Student: The target is bacterial thioredoxin: MVQVVSQENFADSIASGLVLIDFFAEWCGPCKMLTPVLEALAAELPHVTILKVDIDSSPRPAEQYSVSSIPTLILFKDGKEVERSVGLKDKDSLIKLISKHQ
The starting binder is a nanobody: QVQLVESGGGLVQAGGSLRLSCAASGRTSSLVRMGWFRQAPGKERDIVAAIQWSDGSTYYADSVKGRFTISRDNAKNTVYLQMNSLKPEDTAVYYCNAPSDNPSGNAQTFSWGQGTQVTVSS

Computed backbone of the complex, before any changes:
């Protein structure tokens, strides 16, 4: 199950390795549709850490990275943003985006 | 689209109080959450407070906890920001936002008001 990261732990969570962050909210329909895609992705790509940030309970990371719509996926490599994907996407599209940075 | 209008800004001395209002109109059926943000000149916009429409739960930035209170009036589709013990550092344009309609169906965006100026003199 993809874990939700708190505002306090966000910086440490992205600091090293390949980390995909899903910015979401509980009331967001397309965010809910993305959840099973992320679970499948986590199962297929064990070398990528996949985490979620709730913009309502943890709003500062979303403001820090200028997230203006949800869902937004940001791929971090060693703490640096290397890719961004806005809106609902399928698994194959996300695998392509991630594979650029492995 | 929901339309948002902020009001209640002005000039106030440090230690004073102001109450901001954000009135929503238009397509308000999608209101599930409203937030207050602020932007000082030359700085990035930052969150101040937010309120969930369904259960009334709130969020506050650390810099305003204990001084600011967000509240809502569902009958008027309005949220308020009561700002007490104001400091010069609170000087900014204050904006409200709410989720907009989801016309594309694959992403959720936000509607923003035009802002209201708050100036706190020392």
């Amino acid at each position: 199950m993809v874990q939700v990261v708190s505002q306090e732990n966000f910086a440490d969570s992205i600091a090293s390795g390949l980390v995909l962050i899903d910015f979401f909210a509980e009331w967001c329909g397309p965010c809910k549709m993305l959840t099973p895609v992320l679970e499948a992705l986590a199962a297929e790509l064990p070398h990528v850490t996949i985490l979620k940030v709730d913009i309502d309970s943890s709003p500062r990371p979303a403001e820090q990275y200028s997230v203006s719509s949800i869902p937004t996926l940001i791929l971090f490599k060693d703490g640096k943003e290397v890719e961004r994907s806005v809106g609902l996407k399928d698994k194959d599209s996300l695998i392509k985006l991630i594979s650029k940075h492995q | 689209q929901v339309q948002l209008v902020e009001s209640g800004g002005g000039l106030v001395q440090a230690g004073g109080s102001l109450r901001l209002s954000c009135a929503a109109s238009g397509r308000t059926s999608s209101l599930v959450r409203m937030g207050w943000f602020r932007q000082a000149p030359g700085k990035e916009r930052d969150i101040v407070a937010a309120i969930q429409w369904s259960d009334g739960s709130t969020y506050y930035a650390d810099s305003v906890k204990g001084r600011f209170t967000i509240s809502r009036d569902n009958a008027k589709n309005t949220v308020y920001l009561q700002m007490n013990s104001l400091k010069p550092e609170d000087t900014a344009v204050y904006y409200c936002n709410a989720p907009s309609d989801n016309p594309s169906g694959n992403a959720q965006t936000f509607s923003w008001g035009q802002g209201t100026q708050v100036t706190v003199s020392s």
Where do they meet?

Tutor: On target loops carrying Trp27, Cys28, Ile55, Asp56, Val67 to Pro71, Gly87 and Leu88, and on the helical Pro30, Arg60 and Glu63. The binder's CDR3 loop covers Trp27 and forms backbone hydrogen bonds with Ile70 and Leu88. Its Arg33, in CDR1, makes a salt bridge with target Asp56, and its framework Asp46 another with target Arg60. Numbering is sequential along each chain, not an antibody scheme. All structures and outcomes here are computed estimates, not measurements.

Student: What does changing the binder's Pro99 to Trp and Asn106 to Thr, both in CDR3, do to affinity?

Tutor: It raises predicted affinity greatly, making this the best design so far. Pro99 lay against only target Trp27, whereas the broad indole also reaches Ile55, Ser69 and Ile70. Thr106 keeps the backbone bond to target Leu88. Burying more nonpolar surface probably explains the gain, though the substitutions arrive together.

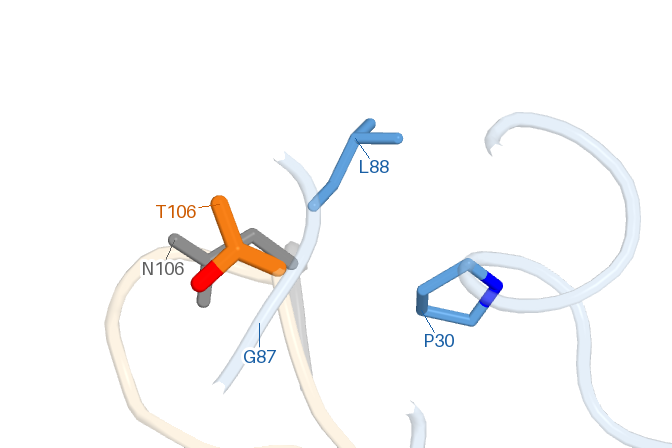
Asn106 to Thr beside target Pro30, Gly87 and Leu88, with the old side chain gray, the new one orange and target residues blue. Dashes in these pictures mark polar contacts in a single prediction; a bond that most other predictions lack is treated as absent in the text.

Student: Building on that, how do Ala107 to Pro and Phe110 to Leu alter recognition of the target?

Tutor: Modelled recognition worsens sharply, so neither is kept. Ala107 only grazed the target, while proline presses on its Val86 and Gly87, and neighbouring Thr106 loses the bond to Leu88. Leu110 preserves phenylalanine's packing and backbone bond at target Ser68. I suspect the rigid proline disturbs the loop.

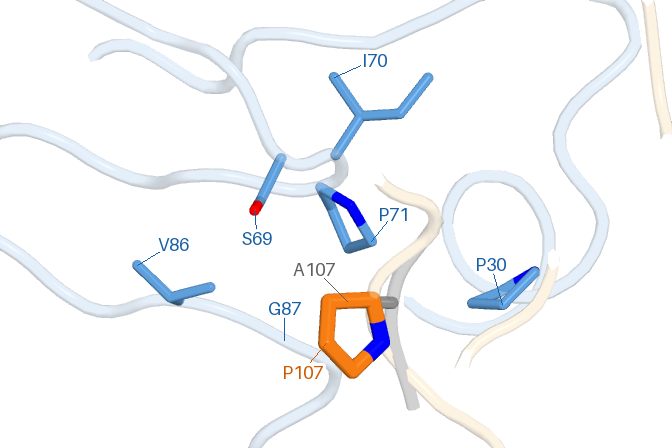
Ala107 to Pro, with target Pro30, Ile70, Val86 and Gly87.

Student: Summarise the consequence of Arg33 to Ser with Thr106 to Ser.

Tutor: Greatly reduced predicted binding, so both are dropped. Arg33 rested on target Trp27 and Thr106 bonded to Leu88, but the variant has no reliable placement, so its contacts cannot be read. Serine lacks arginine's reach and charge, and threonine's methyl group; either loss might matter.

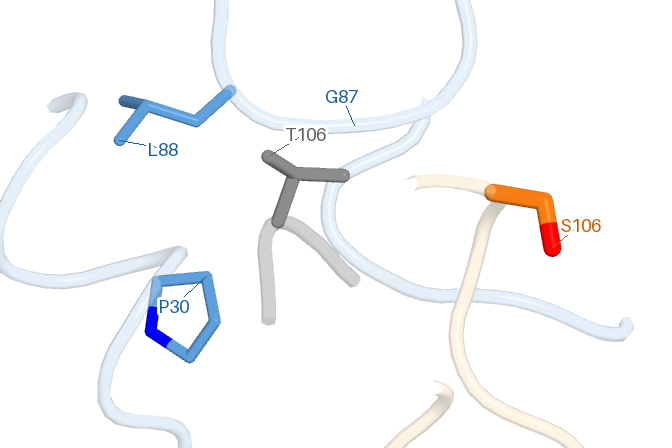
Thr106 to Ser near target Pro30, Gly87 and Leu88, with the variant laid onto the earlier pose.

Student: Does Gln52 to Leu, in CDR2, with Thr109 to Ile, in CDR3, exceed, match or fall short of the best design so far?

Tutor: It exceeds it in predicted binding, and both carry forward. Leu52 lies on target Trp27 as glutamine did, plausibly offering the ring a better nonpolar partner. Ile109 gives up threonine's hydrogen bond to target Ser69 and just brushes Ser68 and Ser69, so that bond seems dispensable. The binder's Trp99 now also reaches Ser68.

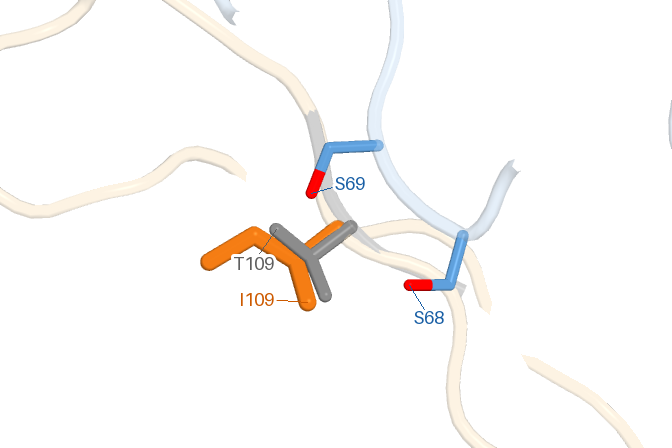
Thr109 to Ile beside target Ser68 and Ser69.

Student: What happens to affinity with Thr106 to Asp and Ala107 to Leu?

Tutor: It is predicted to fall steeply, and both are discarded. Asp106 holds the backbone bond to target Leu88 but loses threonine's packing there, and puts a charge near a hydrophobic residue. Leu107, like proline earlier, pushes against target Val86 and Gly87, hinting that this position has little room.

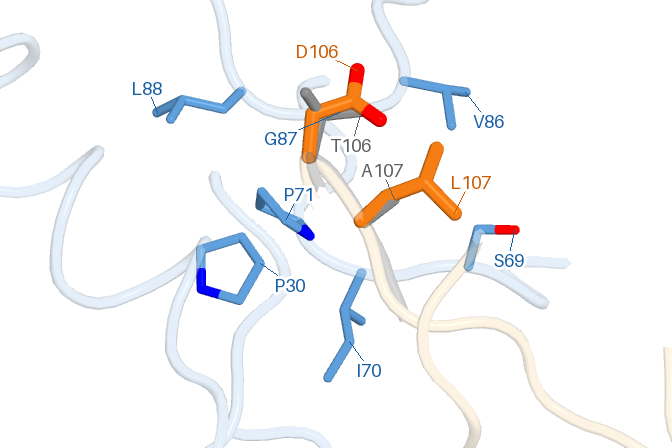
Ala107 to Leu and Thr106 to Asp, with target Val86, Gly87 and Leu88.

Student: How does recognition respond to Gln108 to Leu with Phe110 to Leu?

Tutor: It improves in the prediction, and this becomes the best design so far. Gln108 touched target Cys28 and Pro30; leucine adds Trp27 and Ile70 while keeping the backbone bond to Ile70. It likely suits this nonpolar patch better than an amide does, although binder Val32 eases off Trp27. Leu110 holds target Ser68 as before, which also points to proline as the earlier problem.

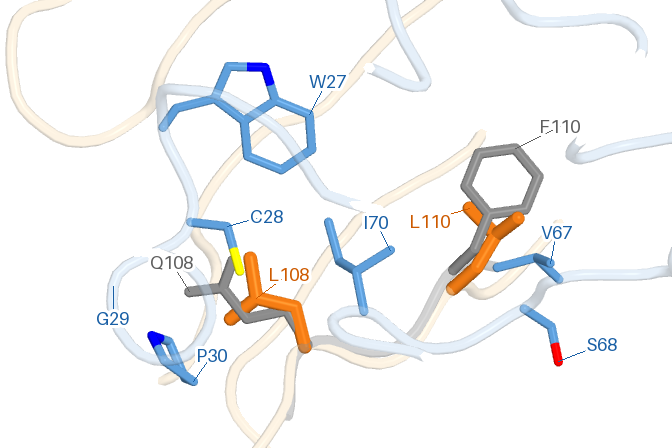
Gln108 to Leu and Phe110 to Leu, with target Trp27, Cys28, Pro30, Ser68 and Ile70.

Student: Sum up the effect of Leu108 to Met and Leu110 to Met.

Tutor: Reduced predicted binding, so the leucines stay. Met108 keeps target Trp27, Cys28 and the backbone bond, but no longer packs against Pro30 or Ile70, and binder Thr106 loses its packing on Leu88. Met110 still holds target Ser68. Methionine is hydrophobic too, so leucine's branched shape may be what counts at 108.

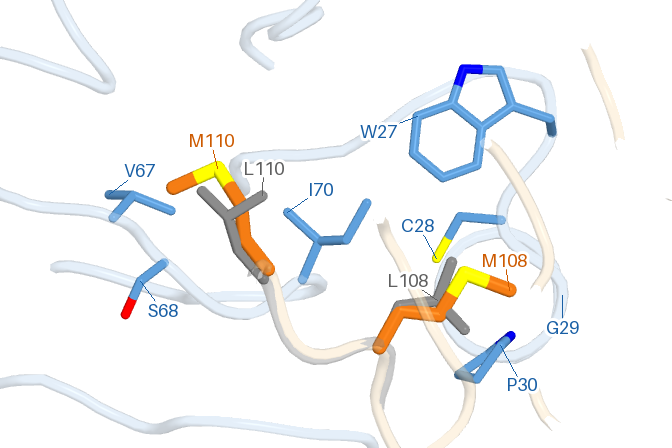
Leu108 to Met and Leu110 to Met, with target Trp27, Pro30, Ser68 and Ile70.

Student: How does Leu52 to Gly with Trp99 to Tyr compare with the best design so far?

Tutor: Its computed binding falls short, and neither is adopted. Glycine has no side chain to replace leucine's contact with target Trp27. Tyr99 still meets target Trp27, Ile55 and Ile70, but the smaller ring misses Ser68 and Ser69. Both substitutions uncover surface, so either could be responsible.

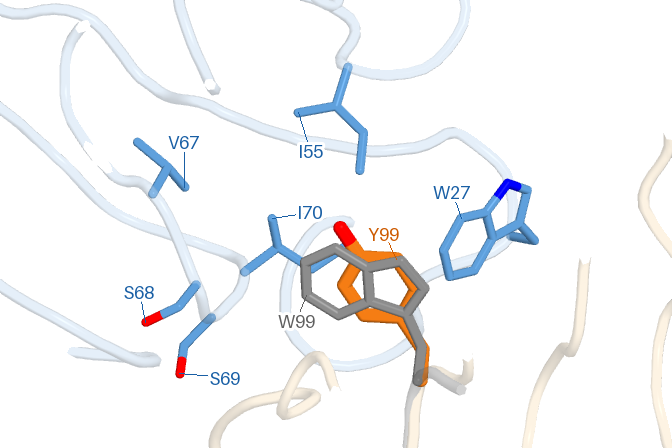
Trp99 to Tyr, with target Trp27, Ile55, Ser68, Ser69 and Ile70.

Student: What do Thr106 to Gly and Leu108 to Gln do to affinity?

Tutor: They cut predicted affinity heavily and are not retained. The binder shifts: Gly106 loses its hold on target Leu88, and Gln108 leaves the nonpolar patch and the Ile70 bond to lie against Ser69. Leu110 also lets go of target Ser68. Glutamine bonded to Ile70 in earlier designs, so glycine's flexibility may be what loosens the loop.

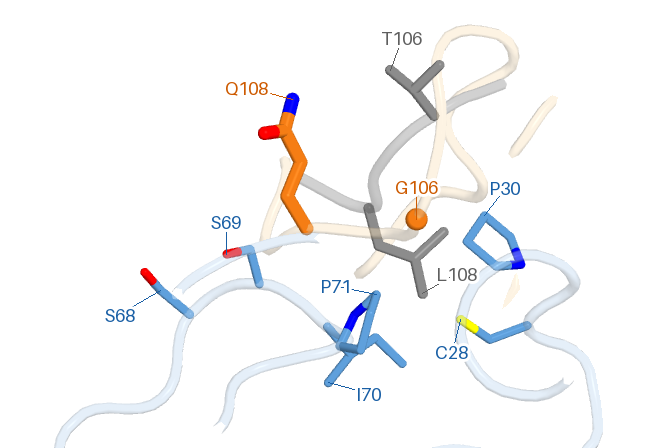
Leu108 to Gln and Thr106 to Gly near target Pro30, Ser69 and Ile70, with the old binder laid onto the new pose.

Student: How do Leu52 to Tyr and Leu108 to Ala affect recognition?

Tutor: Modelled recognition is much poorer, so both leucines remain. Tyr52 trades target Trp27 for packing and a hydrogen bond at Asp56, and binder Arg33 comes off Trp27. Ala108 still meets target Trp27 and Ile70 but is too short for Cys28 and Pro30. New polar contacts, including a salt bridge from binder Arg45 to target Glu63, apparently cannot repay the lost packing.

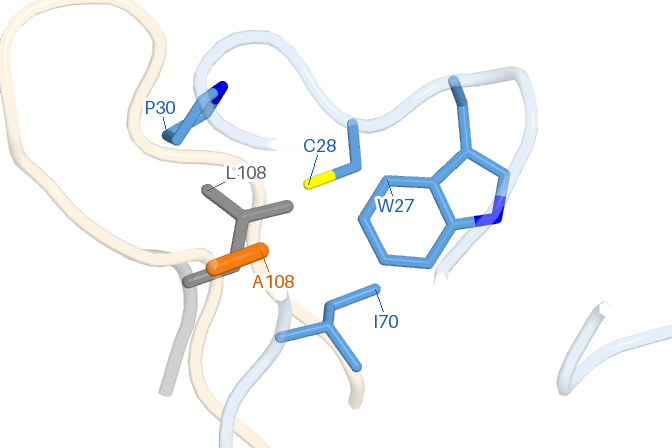
Leu108 to Ala, with target Trp27, Cys28, Pro30 and Ile70.

Student: What is the binding consequence of Trp99 to Leu with Leu108 to Asp?

Tutor: A large predicted reduction, and both are rejected. Of tryptophan's target partners, Leu99 keeps only Ile70. Asp108 retains its backbone bond but packs against Cys28 alone. Both positions thus abandon target Trp27, and a carboxylate is probably costly to bury there.

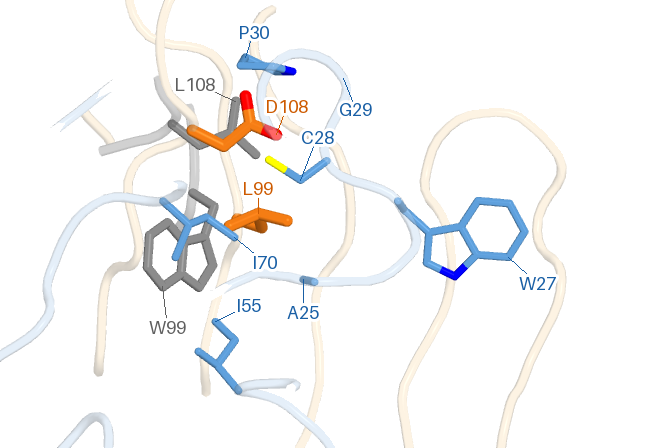
Leu108 to Asp and Trp99 to Leu, with target Trp27, Cys28, Ile55 and Ile70.

Student: Where does Arg33 to Tyr with Leu110 to Tyr stand against the best design so far?

Tutor: Far below it in the prediction, so nothing carries forward. No trustworthy pose emerges. Arg33 both lay on target Trp27 and paired with Asp56, and tyrosine cannot supply that charge. Position 110, beside target Ser68, has accommodated an aromatic ring before, so I lean towards arginine's loss as the cause.

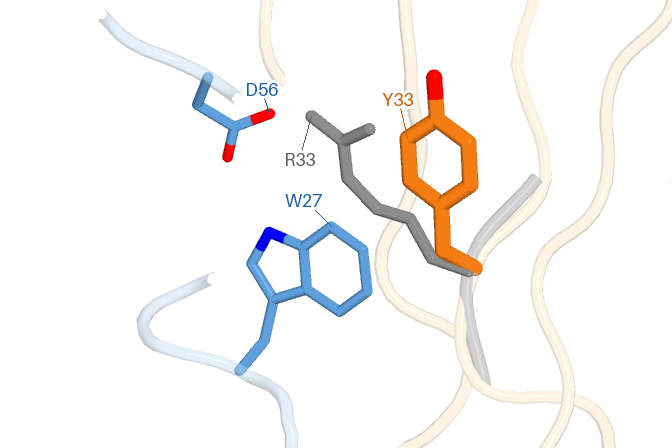
Arg33 to Tyr near target Trp27 and Asp56, with the variant laid onto the earlier pose.

Student: And affinity with Trp99 to Leu and Ile109 to Thr?

Tutor: The predicted drop is large, and neither is kept. Leu99 again holds only target Ile70, and binder Leu108 slips off Trp27. Thr109 skims target Ser68 and Ser69 much as isoleucine did. Since Leu108 is present this time, the case for needing a large ring at 99 strengthens.

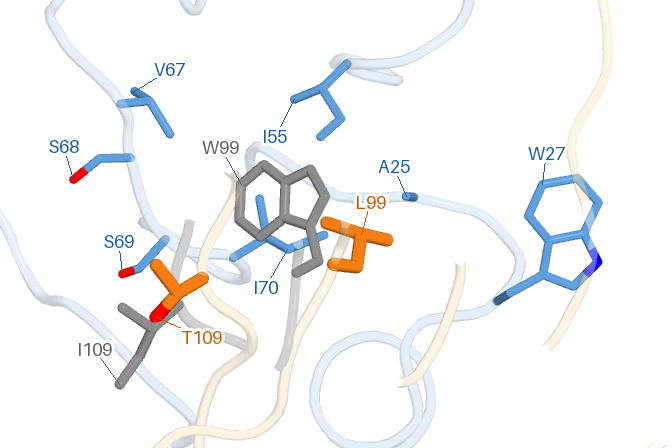
Trp99 to Leu and Ile109 to Thr, with target Trp27, Ile55, Ser69 and Ile70.

Student: How does Val32 to Ile, in CDR1, with Leu108 to Phe change recognition?

Tutor: It worsens greatly in the model, so both are dropped. Ile32 packs against target Trp27, which valine only grazed. Phe108 keeps target Trp27, Cys28, Pro30 and the backbone bond, losing just the packing on Ile70. Crowding is possible, but the contacts don't explain so large a decline.

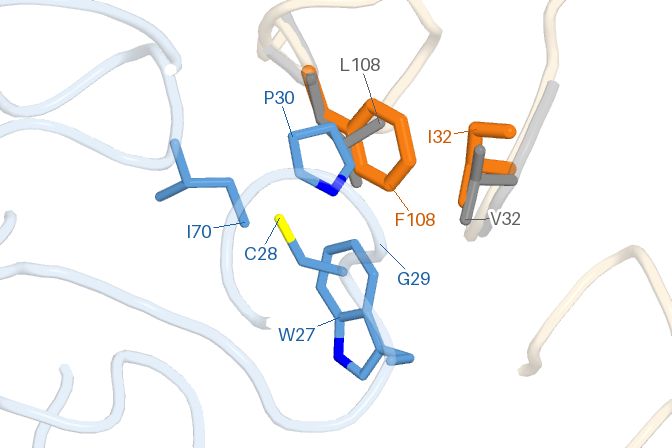
Leu108 to Phe and Val32 to Ile, with target Trp27, Cys28, Pro30 and Ile70.

Student: Summarise Trp99 to Tyr with Leu110 to Thr.

Tutor: Reduced predicted binding, leaving the best design so far unchanged. Tyr99 again misses target Ser68 and Ser69, while Thr110 keeps leucine's contacts with Ser68. Both tyrosine designs suffer less than those with leucine at 99, which fits a preference for broad rings, although the accompanying substitutions differ.

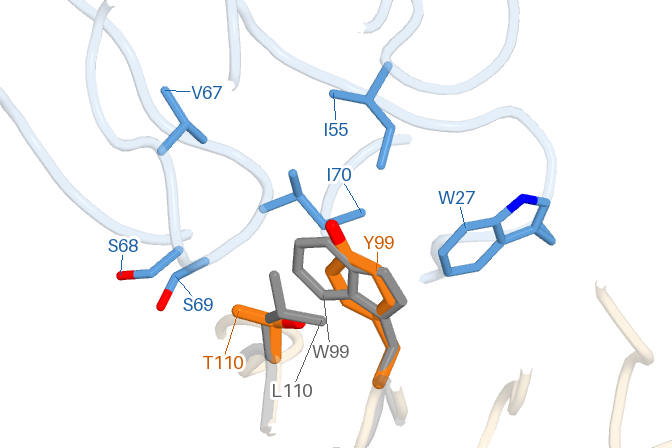
Trp99 to Tyr and Leu110 to Thr, with target Trp27, Ile55, Ser68 and Ser69.

Student: Does Arg33 to Asp with Leu108 to Gly exceed, match or trail the best design so far?

Tutor: Its predicted binding trails far behind, with no dependable pose, and both are discarded. Asp33 would put a negative charge where arginine paired with the negative target Asp56. Gly108 has no side chain to cover the patch around target Trp27 and Pro30. Either might suffice.

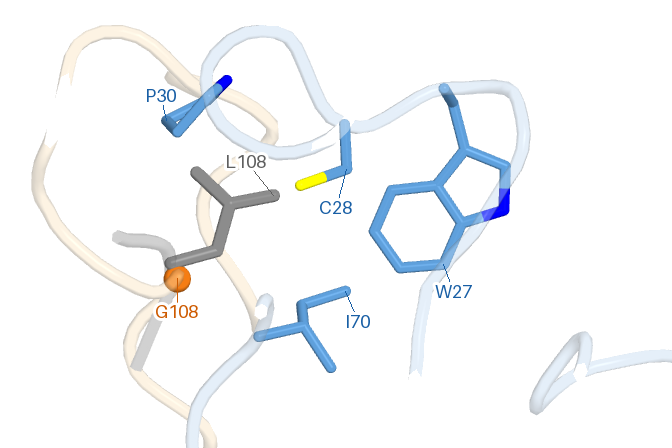
Leu108 to Gly near target Trp27, Cys28, Pro30 and Ile70, with the variant laid onto the earlier pose.

Student: What do Leu108 to Thr and Leu110 to Phe do to affinity?

Tutor: They lower predicted affinity, so the leucines stay. Thr108 keeps the backbone bond to target Ile70 but loses all of leucine's packing, while Phe110 holds Ser68 as before. Binder Val32 returns to target Trp27, seemingly too little to compensate for the short, polar side chain at 108.

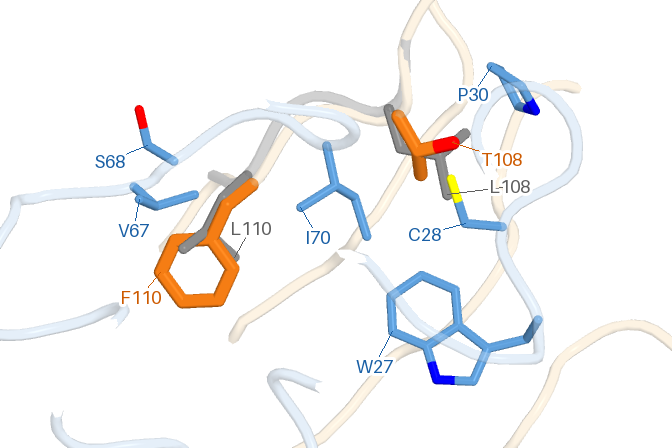
Leu108 to Thr and Leu110 to Phe, with target Trp27, Pro30, Ser68 and Ile70.

Student: How do Arg33 to Val and Ile109 to Asp alter recognition?

Tutor: Computed recognition deteriorates sharply, and neither is adopted. Valine cannot form the salt bridge to target Asp56, and Asp109 adds a charge where isoleucine brushed Ser68 and Ser69. The pose is too uncertain to read, as in every design replacing Arg33, though each had another substitution too.

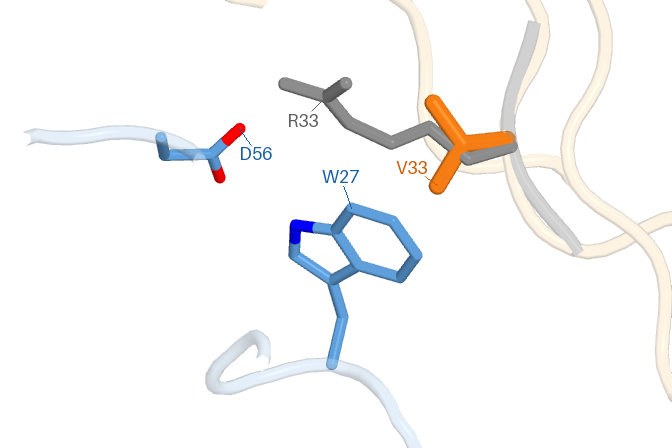
Arg33 to Val near target Trp27 and Asp56, with the variant laid onto the earlier pose.

Student: Which design is best overall?

Tutor: The one combining Gln52 to Leu, Pro99 to Trp, Asn106 to Thr, Gln108 to Leu, Thr109 to Ile and Phe110 to Leu. It has a confidently modelled interface and is predicted to bind far better than the start: QVQLVESGGGLVQAGGSLRLSCAASGRTSSLVRMGWFRQAPGKERDIVAAILWSDGSTYYADSVKGRFTISRDNAKNTVYLQMNSLKPEDTAVYYCNAWSDNPSGTALILSWGQGTQVTVSS

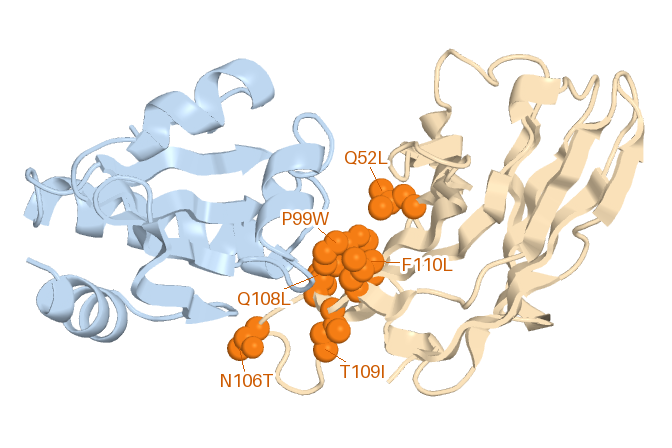
The whole final complex, target pale blue and binder pale orange, with side chains that differ from the start as orange spheres.

Student: So what does this target want from a binder?

Tutor: The predictions favor nonpolar cover around target Trp27 and Ile70: a broad tryptophan at binder position 99, with leucines at 108 and 52. They favor CDR3 backbone bonds from 106, 108 and 110 to target Leu88, Ile70 and Ser68, with threonine at 106 and a small alanine at 107. Position 110 keeps its contacts with varied side chains, and 109 contributes little contact. Binder Arg33 and Asp46 supply opposite charges to target Asp56 and Arg60.

Since the substitutions come in pairs, each preference is an inference. Still, the predictions argue against replacing Arg33, shrinking Trp99, enlarging Ala107, putting glycine or aspartate at 106, or giving 108 a side chain smaller, bulkier or more polar than leucine.